Sequential substitutions in a nanobody against a transcriptional repressor

The target was a transcriptional repressor from a Myxococcales bacterium, and the binder was a nanobody (VHH).

Target sequence: MAKRSTRQKRAIEQVLHHARGPLSARQIQAKASELCGSLSLATVYRIVATGAEAGDLVTVHLEDNVTRYEDKNRKHHHHFLCEDCEEVIDIQLPCETLAHRLPEGYAVTRHEITLYGRCAECA

Starting nanobody sequence: QVQLQESGGGLVAAGGSLRLSCAASGNVDILPQMGWYRQAPGKERELVASIFRSGRAAYADSVKGRFTISRDNAKNTVYLAMASLKPEDTAVYYCAARSLGTRPSRYLLLSKVSYWGQGTQVTVSS

Here is the predicted structure of the unmutated complex.
């Protein structure tokens, strides 16, 4: 029990560490089961919920209403959702100039950009 | 667990048509890409066509213009409409699916297939 749970937790952590962007619970299940063998969706939800509660994971919500998870240590970034393979890819955009385009007296505290399209692997 | 069940194979005269079906059951939400492979006697399995959940399809050169792949996401079923059939299309046709656990690609590559059906025989007589 504890030994299996530790392997499953490490597999999920490894999957999230190497991911190109935030992953859904089903994506985590599919990828982590290749590392640790049988892995139920319920176990994935329990582990990611614990990680999010502990502050080790951040939830990501895009317009497709799918909850995704990523490591909290990711730097500021934006997202690209591939409409074919359904993967979300972290992208870097030059966004430091956004405040210069606002009326005087406005201040940006946060922003989010998501692009939708077809990734290089699916093109 | 995912299961793939093919149907629609059979014997048909050259120039004829067939429509294959592949019903997916089980944990089907993890299948973003499905398709058809075929294997003729004495040959390796080869890709025929693949399709993303989005509906975007890819085809082997040998079947372009003659075969059409489609899918019904509500029924978790993928279809292969085969027209202008030739004797060289004779093969066992296998439904194939890629899981979210493998890296994406435009074509459903053999190395990326996570689940296979049992196969359905298509025989095209001259």
């Amino acid at each position: 029990m504890a030994k299996r749970s530790t392997r499953q937790k490490r597999a999920i952590e490894q999957v999230l560490h190497h991911a190109r962007g935030p992953l859904s619970a089903r994506q985590i299940q599919a990828k982590a089961s290749e590392l640790c063998g049988s892995l139920s969706l319920a176990t994935v939800y329990r582990i990611v919920a614990t990680g999010a509660e502990a502050g080790d994971l951040v939830t990501v919500h895009l317009e497709d209403n799918v909850t995704r998870y990523e490591d909290k240590n990711r730097k500021h970034h934006h997202h690209f959702l591939c409409e074919d393979c359904e993967e979300v890819i972290d992208i870097q955009l030059p966004c430091e100039t956004l405040a210069h385009r606002l009326p005087e007296g406005y201040a940006v505290t946060r922003h989010e950009i998501t692009l939708y399209g077809r990734c290089a692997e699916c093109a | 667990q995912v299961q793939l069940q093919e149907s629609g194979g059979g014997l048909v005269a050259a120039g004829g048509s067939l429509r294959l079906s592949c019903a997916a059951s089980g944990n089907v939400d993890i299948l973003p890409q499905m398709g058809w492979y075929r294997q003729a006697p004495g040959k390796e399995r080869e890709l025929v066509a693949s399709i993303f959940r989005s509906g975007r399809a890819a085809y082997a050169d040998s079947v372009k213009g003659r075969f059409t792949i489609s899918r019904d996401n509500a029924k978790n079923t993928v279809y292969l409409a085969m027209a202008s059939l030739k004797p060289e299309d004779t093969a066992v046709y296998y439904c194939a699916a890629r899981s979210l656990g493998t890296r994406p690609s435009r074509y459903l590559l053999l190395s990326k297939v996570s689940y296979w059906g049992q196969g359905t025989q298509v025989t095209v007589s001259s």

All structures and effects described here were computed with predictive models, and none has been tested by experiment. Residues are numbered sequentially along each chain.

1. The first variant carried G101A, a substitution in CDR3 of the nanobody. The modelled interface improved, and the variant became the new parent sequence. Gly101 had made only marginal contact with Ala30, Lys31 and Glu34 of the target, whereas Ala101 packed against Ala30 and Glu34. The neighbouring binder residue Pro104 also gained packing against target Glu121. The added methyl group probably filled a little space that glycine had left open.

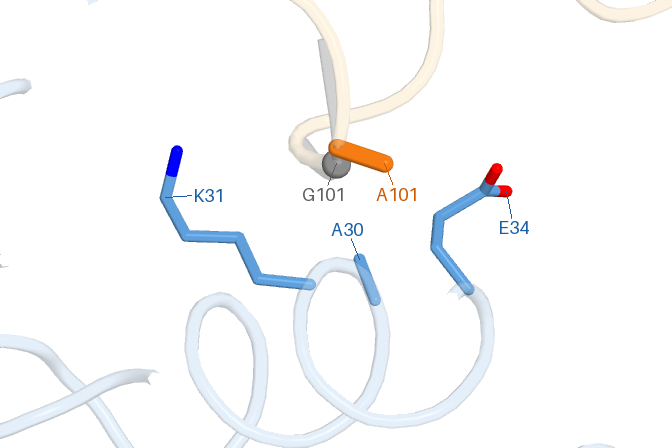
Close-up of G101A with target residues Ala30, Lys31 and Glu34; the old side chain is gray, the new one orange and the target's residues blue. The close-ups each come from a single predicted structure, whose polar contacts are dashed; the text counts only contacts that most of the models share.

2. The second variant combined R53N/R56Y in CDR2 with L100Y in CDR3. It ranked far lower than the parent sequence, which was retained. In the parent, Arg53 formed a salt bridge with target Glu86, and Arg56 formed another with Asp84 while also hydrogen-bonding to the backbone of Cys122. Leu100 packed on Arg26 and Gln27. None of the three new residues was placed with confidence, so their contacts cannot be described. Loss of two positive charges facing acidic target residues may have contributed, but the three effects cannot be separated.

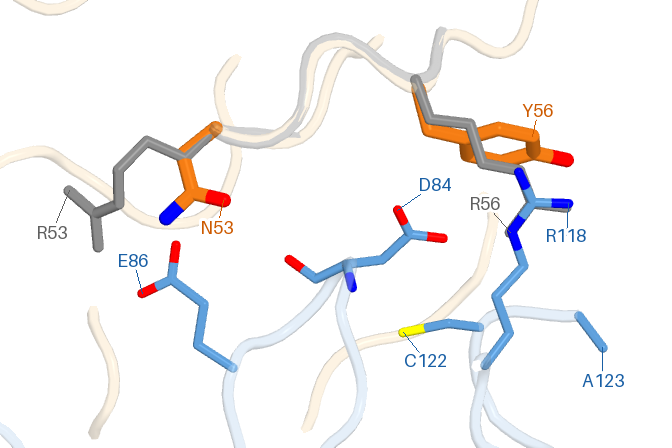
Close-up of R56Y and R53N, laid onto the earlier design's pose, with target residues Asp84, Glu86, Arg118, Cys122 and Ala123.

3. L100P was then introduced alone in CDR3. This substitution was computed to be strongly unfavorable, and the parent sequence stood. Leu100 had packed against Arg26 and Gln27 on a target helix, and its backbone had hydrogen-bonded to Lys31. Pro100 could not be placed reliably, so the fate of these contacts is unknown. Proline is smaller than leucine and its ring stiffens the backbone, either of which might have disfavored the parent's arrangement.

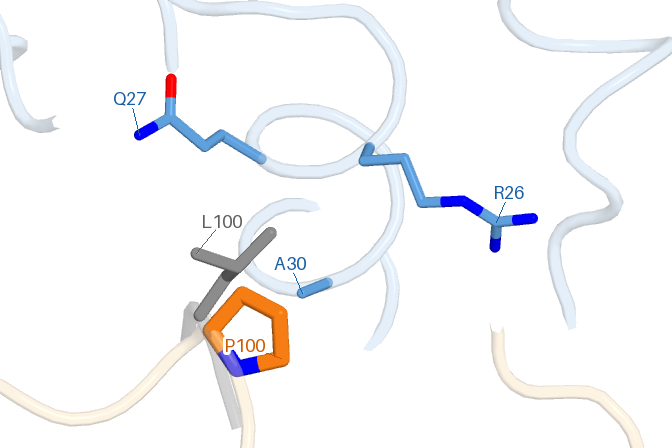
Close-up of L100P with target residues Arg26, Gln27 and Ala30.

4. The same CDR3 position next received L100F. The variant ranked far higher and replaced the parent sequence. Phe100 kept the packing on target Arg26 and Gln27 and the backbone hydrogen bond to Lys31, and it added packing against Glu86. Elsewhere in the loop, Arg106 gained contact with target Ala123, while Pro104 lost its packing on Glu87. The larger, aromatic side chain plausibly covered more of the target surface than leucine had.

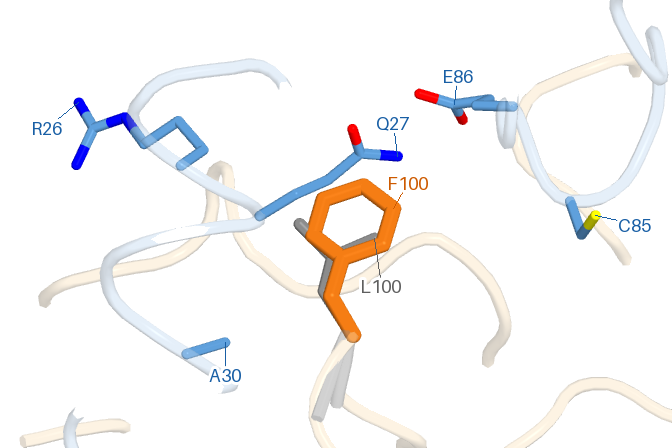
Close-up of L100F with target residues Arg26, Gln27, Ala30, Cys85 and Glu86.

5. T102G altered a CDR3 residue that had no steady contact with the target. The modelled interface deteriorated, and the substitution was not carried forward. Gly102 itself came only marginally near target Glu87. The changes lay mainly in its neighbours: Pro104 regained packing on Glu87 but lost Cys122, and Arg106 lost Ala123. Glycine has no side chain and allows a more flexible backbone, which may have loosened the loop that positions these residues.

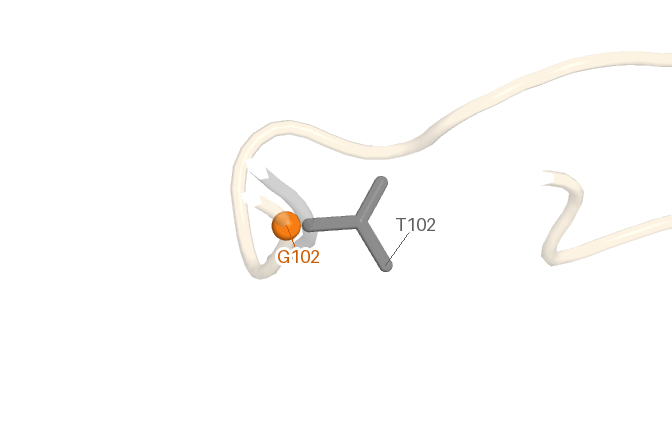
Close-up of T102G, with no target residue close enough to be drawn.

6. R56H replaced one basic CDR2 residue with another that is smaller and usually less charged. The variant ranked level with the parent sequence, which was kept. Arg56 had formed a salt bridge with target Asp84, had lain close to the like-charged Arg118, and had hydrogen-bonded to the backbone of Cys122. His56 instead hydrogen-bonded to and packed on both Asp84 and Arg118, and the binder's Phe52 gained packing on Cys85. These polar contacts may have offset the lost salt bridge.

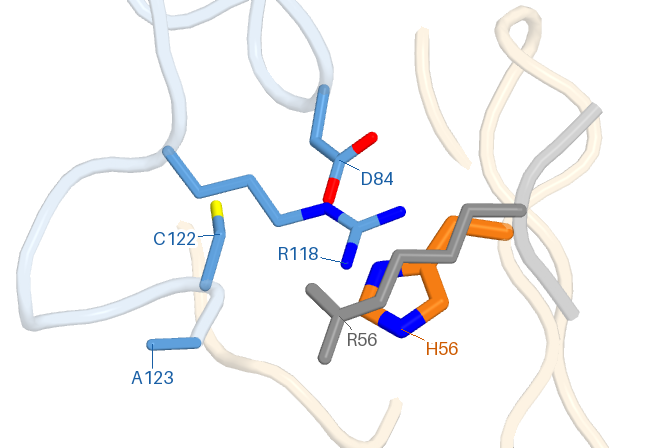
Close-up of R56H with target residues Asp84, Arg118, Cys122 and Ala123.

7. S54N in CDR2 was combined with S111D/K112R near the end of CDR3. Together the three substitutions were computed to be favorable, and the triple variant became the parent sequence. Ser54 had hydrogen-bonded to target Asp84; Asn54 retained that bond and added one to the backbone of Glu83. Positions 111 and 112 had no steady target contact before or after. Asparagine's longer polar side chain offers a possible reason for the gain, but no variant isolated it, and a contribution from the other two changes cannot be excluded.

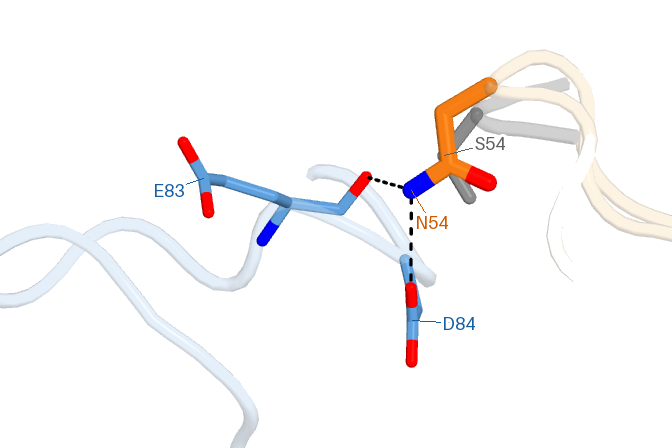
Close-up of S54N with target residues Glu83 and Asp84.

8. F100L restored the original CDR3 residue in the context of the new parent sequence. The modelled interface deteriorated greatly, so Phe100 was retained. Leu100 still packed on target Arg26 and Gln27 and kept the backbone hydrogen bond to Lys31, but it no longer reached Glu86. The binder's Ile30 also lost packing on Arg26, although Arg53 gained packing on Glu86. Leucine's smaller, non-aromatic side chain probably covered this patch less well, in agreement with the fourth variant.

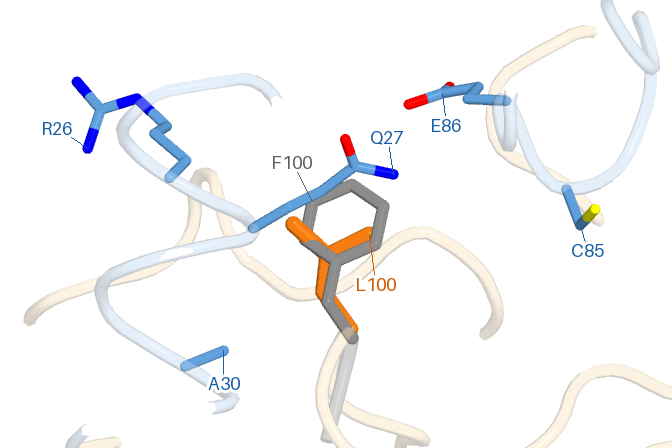
Close-up of F100L with target residues Arg26, Gln27, Ala30, Cys85 and Glu86.

9. N54E in CDR2 was introduced together with S99P/F100S in CDR3. The combination ranked far lower, and the parent sequence was unchanged. Asn54 had hydrogen-bonded to target Asp84 and to the backbone of Glu83, Ser99 had made slight contact with Ala30, and Phe100 had packed on Arg26, Gln27 and Glu86. None of the replacements was confidently positioned. Serine is much smaller than phenylalanine and lacks its ring, a likely handicap at position 100, but the share of each substitution remains unresolved.

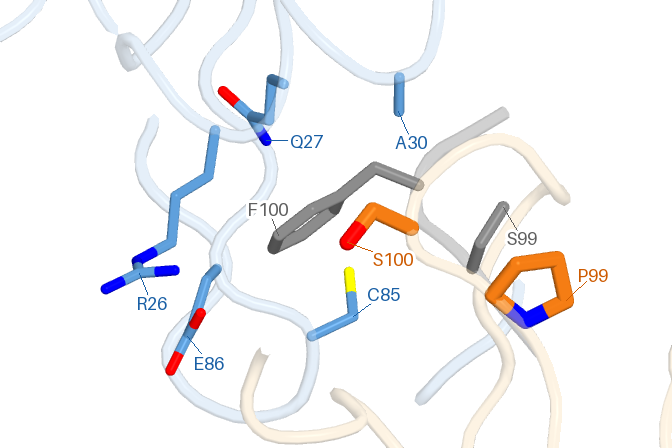
Close-up of F100S and S99P with target residues Arg26, Gln27, Ala30, Cys85 and Glu86.

10. S105N exchanged one neutral, polar CDR3 residue for a larger one. The effect was negligible, and the parent sequence was kept. Both Ser105 and Asn105 made only marginal contact with target Glu121 and Cys122. Pro104 lost its packing on Glu121, evidently without a marked penalty. The shared polarity of serine and asparagine may explain why the exchange was tolerated.

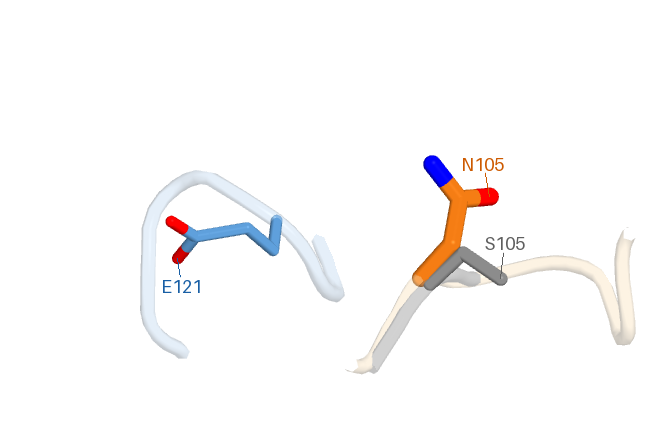
Close-up of S105N with target residue Glu121.

11. P32K in CDR1 was combined with F52G/N54S in CDR2. This variant was computed to be far less favorable than the parent sequence, which remained in place. Pro32 had made slight contact with target Asp84, Cys85 and Glu86; Phe52 had packed on Asp84 and Cys122; and Asn54 had hydrogen-bonded to Asp84 and the backbone of Glu83. No new residue was placed with confidence. Removing the whole phenylalanine side chain at position 52 could have cost packing, but the data do not assign the loss to any one change.

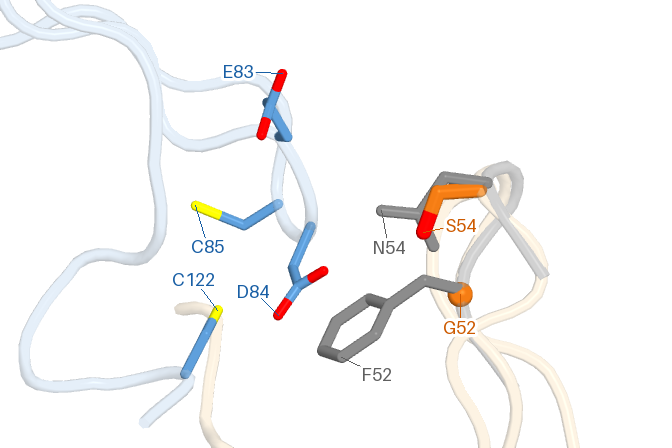
Close-up of N54S and F52G, laid onto the earlier design's pose, with target residues Glu83, Asp84, Cys85 and Cys122.

12. S105I placed a bulky hydrophobic residue at the CDR3 position examined two variants earlier. The variant ranked lower, and Ser105 was retained. Ile105 made only slight contact with target Glu121 and no longer touched Cys122. Pro104 lost packing on Glu121, but the same loss had accompanied the neutral S105N and therefore does not explain the decline. A nonpolar side chain beside a charged glutamate is a plausible disadvantage.

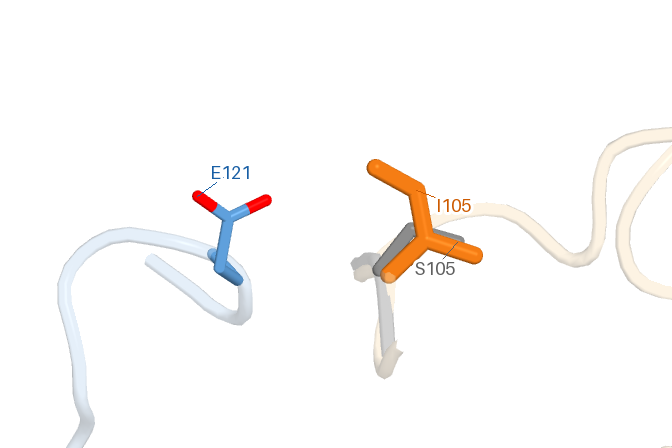
Close-up of S105I with target residue Glu121.

13. R53G removed the side chain of a basic CDR2 residue. The modelled interface deteriorated severely, and the parent sequence was retained. Arg53 had formed a salt bridge with target Glu86, whereas Gly53 had no steady contact. In CDR1, Asn27 lost hydrogen bonds to Arg26 and Gln29, and Ile30 lost packing on Arg26; Pro104 gained packing on Cys122. Loss of the charge pairing with Glu86 is the simplest explanation for the decline.

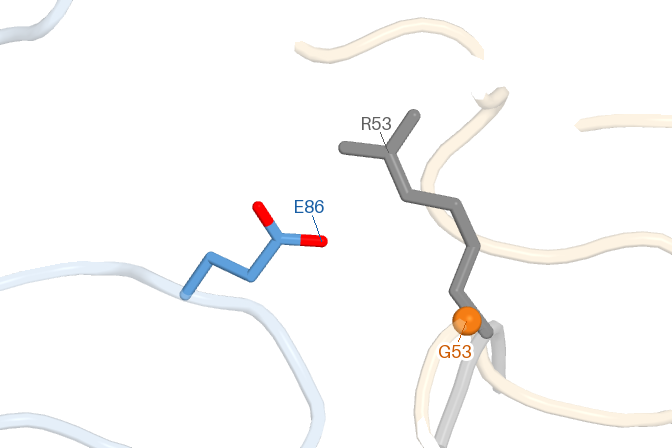
Close-up of R53G with target residue Glu86.

14. N27T in CDR1 was combined with R103L/S105D in CDR3. The variant ranked far below the parent sequence and was not adopted. Asn27 had hydrogen-bonded to target Arg26 and Gln29, but Thr27 made no steady contact. Arg103 had only brushed Glu121, and Leu103 lost even that; Asp105, like Ser105, stayed at the margin of Glu121 and Cys122. Packing by Ile30 on Arg26 and Ala30, and by Pro104 on Glu121, also disappeared. The new negative charge near Glu121 may have been unfavorable, though its effect cannot be separated from the others.

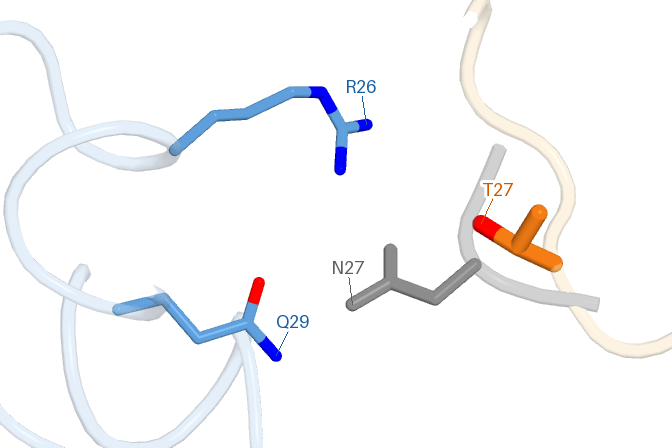
Close-up of N27T with target residues Arg26 and Gln29.

15. R53N tested a neutral, polar residue at the CDR2 position opposite target Glu86. It was computed to be unfavorable, and Arg53 was kept. Asn53 replaced the salt bridge with a hydrogen bond to Glu86. Arg103 gained packing on Glu121, while Asn27 lost its hydrogen bonds to Arg26 and Gln29, and Ile30 lost packing on Ala30. Asparagine can hydrogen-bond but carries no positive charge, which probably made it a weaker partner for glutamate.

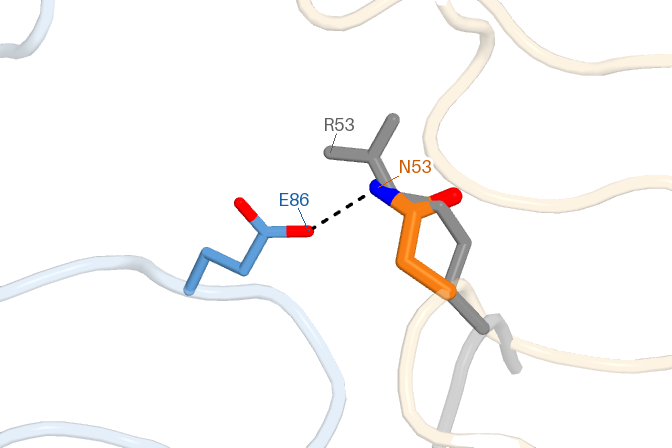
Close-up of R53N with target residue Glu86.

The best-ranked sequence overall was the parent established by the seventh variant, carrying G101A, L100F and S54N/S111D/K112R. It ranked far higher than the starting nanobody.

Final nanobody sequence: QVQLQESGGGLVAAGGSLRLSCAASGNVDILPQMGWYRQAPGKERELVASIFRNGRAAYADSVKGRFTISRDNAKNTVYLAMASLKPEDTAVYYCAARSFATRPSRYLLLDRVSYWGQGTQVTVSS

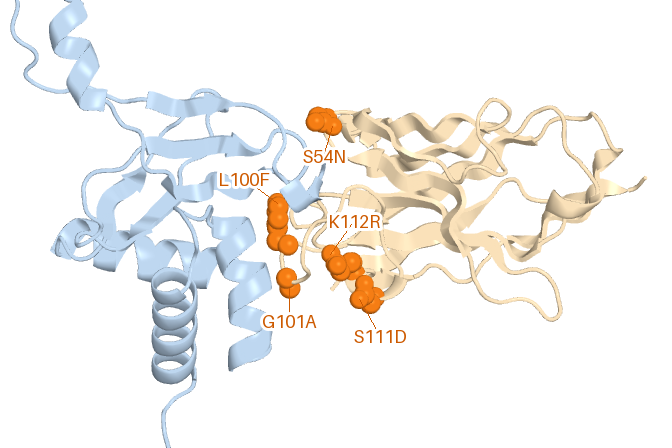
The whole final complex, with the target in pale blue, the binder in pale orange and the side chains that differ from the start as orange spheres.

Taken together, the predictions favor a large aromatic residue at position 100, set against target Arg26, Gln27 and Glu86. Phenylalanine was preferred to leucine in both directions of exchange, and proline was poor when tested against leucine. Tyrosine and serine appeared only in combinations, so their individual effects remain open. Beside this position, alanine was preferred to glycine at 101.

The target's acidic stretch, Glu83 to Glu87, calls for basic and polar partners. Arginine was favored at position 53, where asparagine was worse and glycine much worse. Position 56 accepted arginine or histidine, both able to engage Asp84. Asparagine at position 54 is a reasonable choice for its contacts with Glu83 and Asp84, although its benefit was never isolated. Asp29, which was never varied, formed a salt bridge with Arg26 in the final model, so an acidic residue appears suited to that spot.

At the periphery, position 105 tolerated serine or asparagine but not isoleucine, and threonine was preferred to glycine at 102 despite its lack of steady contact. The predictions advise against removing the charge at position 53, shrinking the side chain at 100 or placing a greasy residue at 105. Added acidic residues near Glu83, Asp84 or Glu121 also warrant caution, but they were tested only alongside other changes. The same doubt applies to replacing Asn27 or Phe52.